Substitutions in a nanobody directed at a Chitinophaga lipocalin-like protein

A phenylalanine on a β-strand marks the site examined here on a lipocalin-like domain-containing protein from Chitinophaga. Around it lie a valine, a tyrosine, several acidic residues and a loop with two prolines. All structures and binding outcomes below come from computational prediction, and none is measured in an assay.

Target sequence: MKITKLLAGALCLALFATACKKEDQGTLGPIAGQWKATYQVTTATFQGQIIRDTTNILVEGDYVAFRESDTVYVVDHGQAAEVNFYRINGRSIVISPNPSCTGAGSDDFRIDYIHAGEMSFSEPQIIVVHGVTTRATVATIFKK

Starting nanobody (the binder): EVQLVESGGGLVQAGGSLRLSCVASGITVSDAILVWYRQPPGNERDWVATIYGDATSYADSVKGRFTVSRDNAKNTLYLQMNSLEPEDTATYYCWDQRRNIWGQGTLVTVSS

Predicted starting complex, target first:
């Protein structure tokens, strides 16, 4: 399982107007440890309103473990474990099977926050709202 | 002193198979992050496969054809290469990622 595929779910069209979420500007906590992807939050602006939809993506037995030497161990839907590498630069993280963190199979995310028991990675996505192509941000929430 | 020594390269026909070995000394392969790279003639090095504990990863171009493994008793890393293609022609290197130590390489030539 690539982390990008954690962000690719069926989008529910039940739309709600919600308050704007302020971006977390605090210092990033340590990424080390074992994390489970739990849910995704899709946020978009449509006709001047902020819409937000939450999708549960938790799969029993799936996890990512960020380890020393810039490695991440990935367990996905009963597949053999994979080893990837990661590189953090500011609020950006690249995850790739290639040790250089470049080339095919690389995924780029924004780090929204890293707290002791929860973190959020996000990426832009295009969705359709009432037949209109709309820009969205999809955040994946990881918990220990 | 840490050393990695590759062997098993040679000339092989397309569709054939070859197993490369990387004998390590000064490290324990079961604890290491070990990587196969290859350098085609006139080109930069390309990542091939990684092994770390029970986890592996492969470049898309070799998935299903190549298998990385190790023998802890012999302190040796292997690369089994099946269904070889002319595009697999390269010098193959093993690399200890944590220590940034490379072997000297072993040449594989795949003829059509």
């Amino acid at each position: 399982m690539k982390i990008t595929k954690l962000l690719a779910g069926a989008l529910c069209l039940a739309l709600f107007a919600t308050a704007c979420k302020k971006e977390d500007q605090g210092t990033l906590g340590p990424i080390a440890g074992q994390w489970k992807a739990t849910y995704q939050v899709t946020t978009a602006t449509f006709q001047g309103q902020i819409i937000r939809d939450t999708t549960n993506i938790l799969v029993e037995g799936d996890y990512v473990a960020f380890r020393e030497s810039d490695t991440v161990y990935v367990v996905d839907h009963g597949q053999a474990a994979e080893v990837n590498f990661y590189r953090i630069n500011g609020r950006s993280i690249v995850i790739s099977p290639n040790p250089s963190c470049t080339g095919a199979g690389s995924d780029d995310f924004r780090i929204d926050y890293i707290h002791a028991g929860e973190m959020s990675f996000s990426e832009p996505q295009i969705i359709v709202v009432h037949g209109v192509t709309t820009r969205a941000t999809v955040a994946t929430i990881f918990k220990k | 002193e840490v050393q990695l020594v590759e062997s098993g390269g040679g000339l092989v026909q397309a569709g054939g198979s070859l197993r490369l070995s990387c004998v390590a000394s000064g490290i324990t392969v079961s604890d290491a992050i070990l990587v196969w790279y290859r350098q085609p003639p006139g080109n930069e090095r390309d990542w091939v496969a990684t092994i770390y504990g029970d986890a592996t990863s492969y470049a898309d171009s070799v998935k299903g054809r190549f298998t990385v493994s190790r023998d802890n008793a012999k302190n040796t890393l292997y690369l089994q290469m099946n269904s070889l293609e002319p595009e697999d022609t390269a010098t193959y290197y093993c690399w200890d990622q944590r220590r940034n130590i490379w072997g000297q390489g072993t040449l594989v030539t795949v003829s059509s």

Numbering is sequential along each chain and follows no antibody scheme. Initially, binder I33 in CDR1, T50 in CDR2 and Q97 in CDR3 rest against target F85, while framework W47 covers the target's P97–P99 loop. Each step alters two binder residues in the parent, meaning the best design so far.

The model's read on the first step, S57Q/Q97Y, is a probable gain in affinity. In CDR2, serine 57 hydrogen bonds to the backbone of target V83, whereas the longer glutamine bonds to target E82 and N84 and reaches target P97. At binder position 97, tyrosine trades a bond to the target S69 backbone for one to D70, and lies against target D70, F85 and P99. Binder T56 adds a backbone bond to target V83 and binder R98 a salt bridge to target D70, although binder D54 and W95 each lose a contact. Both new side chains combine polar bonding with wider packing, so either may account for the gain. This variant becomes the parent.

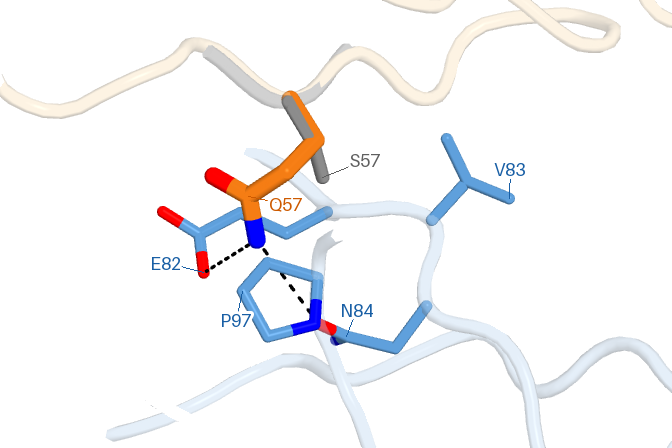
S57Q beside target E82, V83, N84 and P97, with the old side chain gray, the new one orange and target residues blue. Throughout, dashed lines are the polar contacts of just the one model drawn; some don't hold up in repeat predictions, and the text doesn't count them.

In terms of predicted binding, D54S/Q57R falls far behind the parent. CDR2 position 54 only grazes the target with either residue. Arginine 57 forms a salt bridge with target E82 but gives up the N84 bond and V83 packing, and binder T56 loses its backbone bond to target V83. A complementary charge apparently cannot replace the fit of glutamine, though D54S may also contribute.

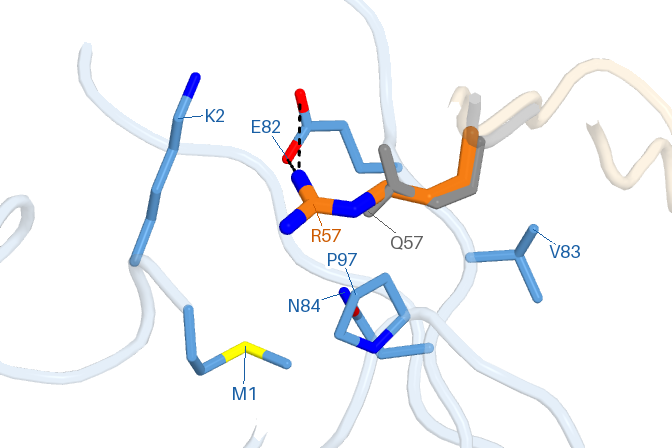
Q57R near target E82, V83, N84 and P97.

In the I33L/Y52M variant, the binder's modelled hold on the target is stronger. Leucine 33 sits against target F85, as isoleucine does. In CDR2, tyrosine 52 bonds to target E68 and Y73 and packs against Y73 and V83, while methionine keeps only the Y73 packing. Framework K63 gains a salt bridge to target E82. The flexible methionine may settle more easily here, but the contacts do not clearly explain the improvement. Both substitutions pass into the new parent.

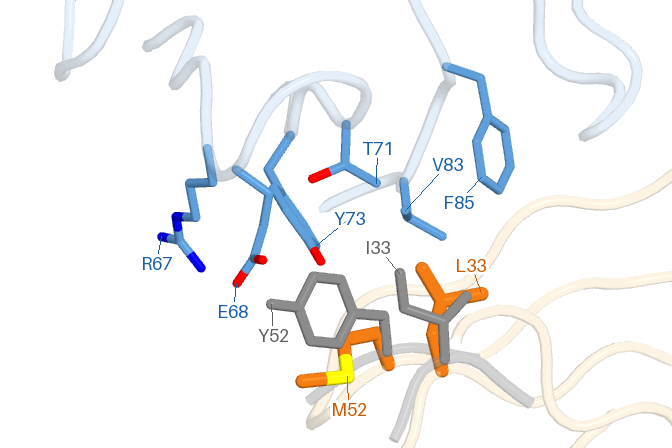
Y52M and I33L among target E68, T71, Y73, V83 and F85.

For T56I/Q57G, the prediction is a loss in affinity. Isoleucine 56 retains the backbone bond to target A81 but not that to V83. Glycine 57, lacking a side chain, gives up the bonds to target E82 and N84, and the binder's K63 salt bridge disappears. Weaker attachment along this target strand is the likely cause, and the parent stands.

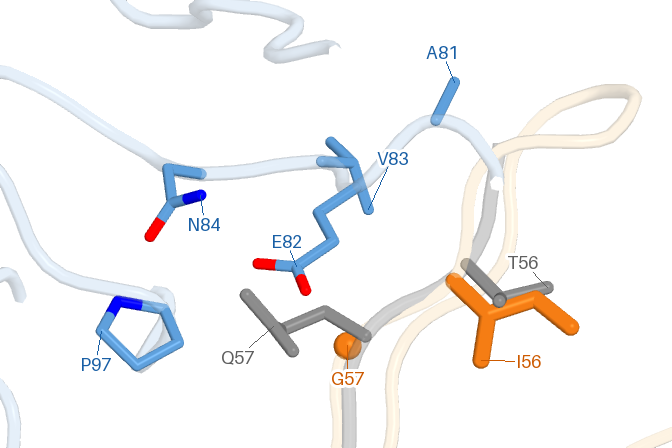
Q57G and T56I beside target A81 to N84 and P97.

T56Y/Q57Y is a large setback in computed binding. The model cannot place this variant reliably, so no new contacts can be assigned. Two adjacent aromatic rings may be too bulky where the parent's backbone pairs closely with target A81 and V83.

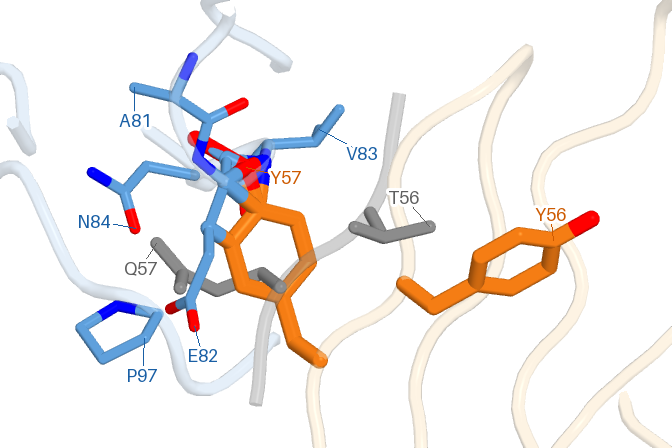
Q57Y and T56Y with target A81 to N84 and P97.

With T50Q/T56Q, the predicted hold is much weaker. The binder shifts to a different pose, with glutamine 50 brushing target G9 and glutamine 56 making a backbone bond to target V128. The parent's T50 fits against target V83 and F85, a nonpolar patch that may suit a longer polar amide poorly.

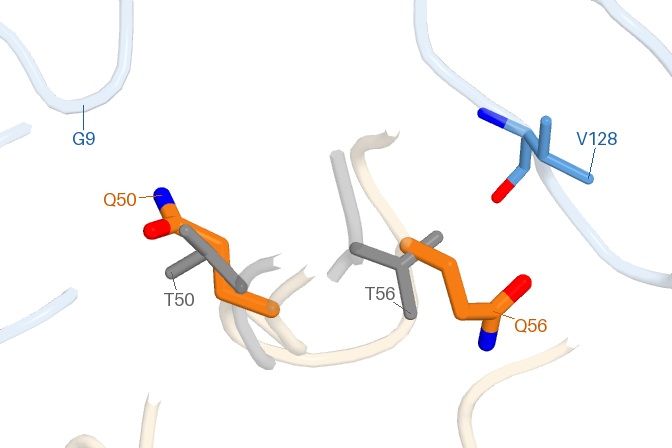
T56Q and T50Q near target G9 and V128, with the old binder laid onto the new pose.

The computed result for L33I/Y97V is a large loss in affinity, with no dependable pose. Isoleucine 33 is compatible with the site in earlier designs, so suspicion falls on valine 97. It has neither the hydroxyl to bond target D70 nor the ring to span target F85 and P99.

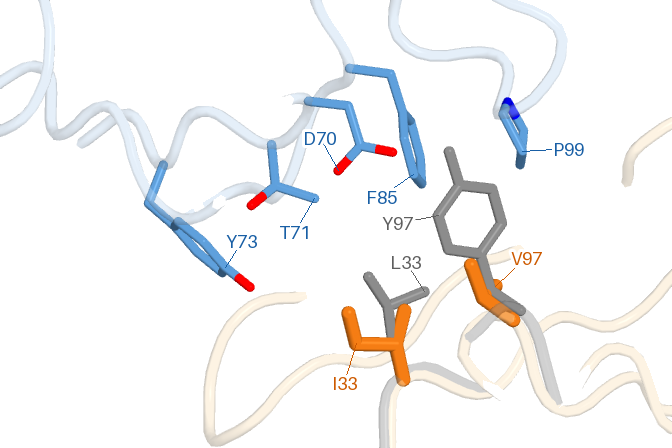
Y97V and L33I laid onto the earlier design's pose, near target D70, F85 and P99.

L33M/V35Y ranks far below the parent in predicted binding, and its placement is uncertain. In the parent, these CDR1 positions meet target F85 and P99, respectively. A tyrosine may crowd the space that valine fills beside the proline, although the methionine's effect cannot be separated.

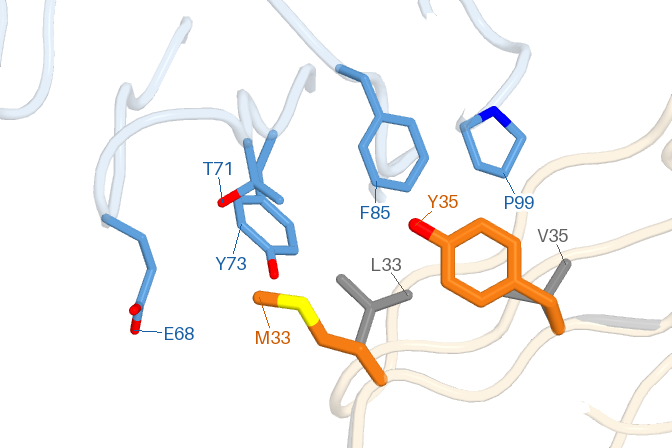
L33M and V35Y laid onto the earlier design's pose, near target Y73, F85 and P99.

The Q57S/R98K variant is modelled as holding the target far less tightly. Serine 57 returns to bonding the target V83 backbone, leaving E82 and N84, and the binder's K63 salt bridge is lost. In CDR3, arginine 98 lies against target E68 and pairs with D70, whereas lysine only skims E68 and S69. Retaining the positive charge does not preserve that pairing here.

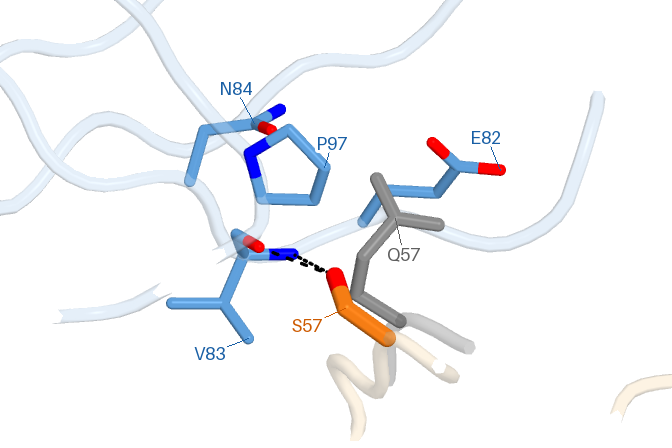
Q57S beside target E82, V83, N84 and P97.

The model's estimate for Q57L/R98Y is a steep drop in affinity, and no credible pose emerges. Leucine cannot make the side-chain bonds of glutamine to target E82 and N84, and tyrosine cannot form a salt bridge with target D70. Removing polar anchors from both CDR2 and CDR3 plausibly explains the result.

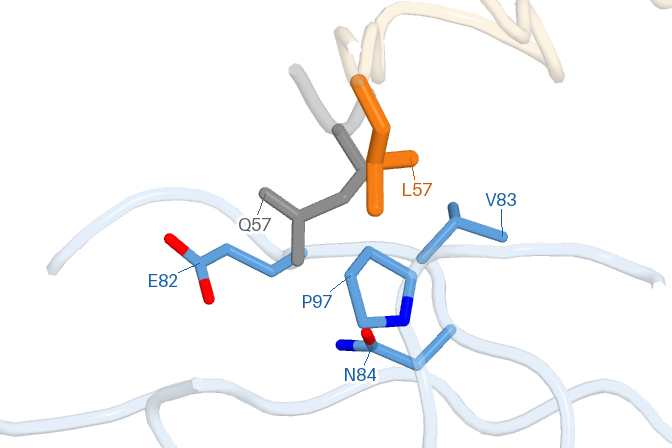
Q57L with target E82, V83, N84 and P97.

In predicted binding, V35I/T50Y is a long way behind the parent. Isoleucine 35 keeps the contact with target P99. Tyrosine 50 retains packing on target V83 and F85, adds P99 and bonds to the P97 backbone. However, binder T56 loses both backbone bonds and binder Q57 its bond to target E82. The larger ring appears to push CDR2 off the target strand, at a cost that the added contacts do not repay.

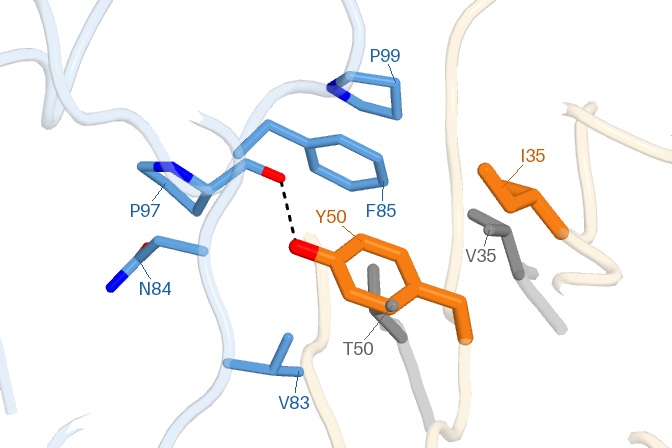
T50Y and V35I near target V83, F85, P97 and P99.

In T56I/Y97K, the expected hold is much weaker, and the model settles on no reliable pose. Lysine could in principle pair with target D70, but it offers no flat surface to target F85 and P99. Because T56I retains a pose alongside Q57G, the lost tyrosine is the likelier cause.

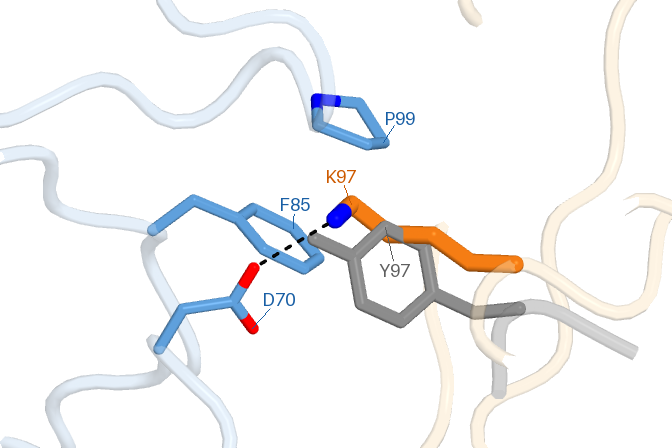
Y97K with target D70, F85 and P99.

The prediction for T56I/Y97N is a large fall in affinity, also without a trustworthy pose. Asparagine can hydrogen bond but is probably too short and polar to cover target F85 and P99 as tyrosine does. T56I may add to the damage.

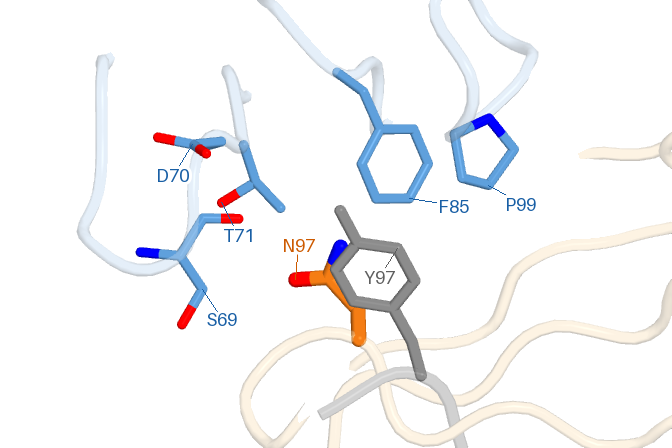
Y97N with target S69, D70, T71, F85 and P99.

L33I/Q57S is a step backward in computed binding. Isoleucine 33 still meets target F85, but serine 57 exchanges the bonds to target E82 and N84 for one to the V83 backbone. Binder T56 loses its own V83 bond and K63 its salt bridge, and extra packing by binder M52 and W95 does not compensate. The decline is milder than with Q57S/R98K, suggesting that R98K carries a cost of its own.

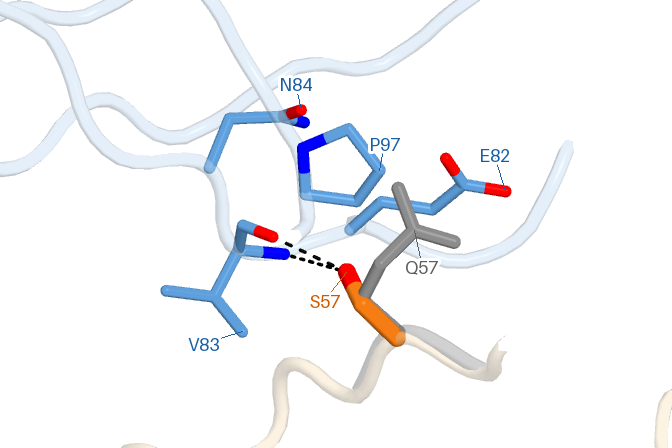
Q57S near target E82, V83, N84 and P97.

With T56K/Y97H, the predicted hold is weaker. Lysine 56 preserves both backbone bonds. Histidine 97 keeps the bond to target D70 and the F85 packing but does not reach P99, and the salt bridges of binder K63 and R98 are lost. The smaller ring seems to be a partial substitute for tyrosine, and the parent is retained.

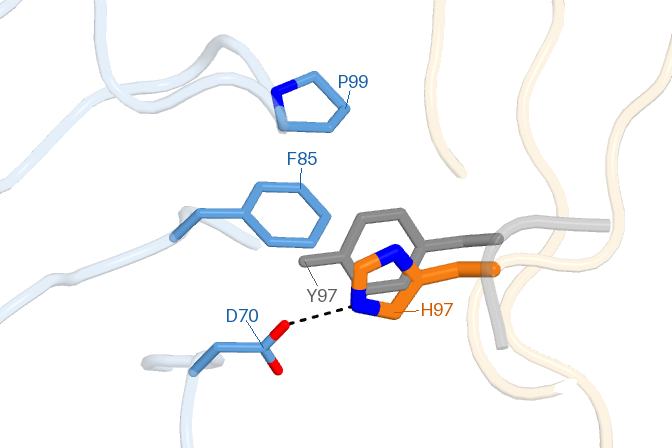
Y97H beside target D70, F85 and P99.

The best design overall comes from the third step and carries I33L/Y52M/S57Q/Q97Y. It is predicted to bind far better than the starting nanobody, with a confidently modelled interface.

Final sequence: EVQLVESGGGLVQAGGSLRLSCVASGITVSDALLVWYRQPPGNERDWVATIMGDATQYADSVKGRFTVSRDNAKNTLYLQMNSLEPEDTATYYCWDYRRNIWGQGTLVTVSS

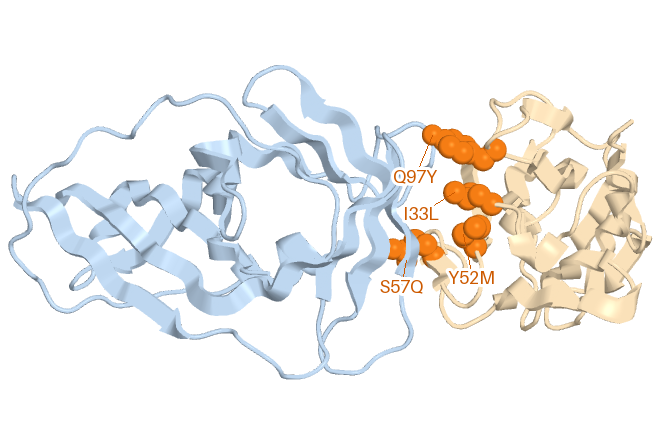
The whole final complex, with the target pale blue, the binder pale orange and side chains that differ from the start as orange spheres.

For this target, the predictions favor close packing on V83, F85 and P99, bordered by polar anchors. On the binder, that means leucine at 33, compact residues at 35 and 50, and methionine at 52 against target Y73, with W47 over the proline loop. Binder position 56 should keep its backbone paired with target A81 and V83. A glutamine at 57 bonds target E82 and N84, a tyrosine at 97 joins target D70 to the nonpolar patch, and binder R98 and K63 supply salt bridges to target D70 and E82.

The predictions disfavor aromatic bulk at binder positions 35, 50, 56 and 57, nonaromatic residues at 97, and replacement of Q57 or R98, even where charge is conserved or complementary. Because every substitution is tested with a partner, these preferences for individual positions remain inferences.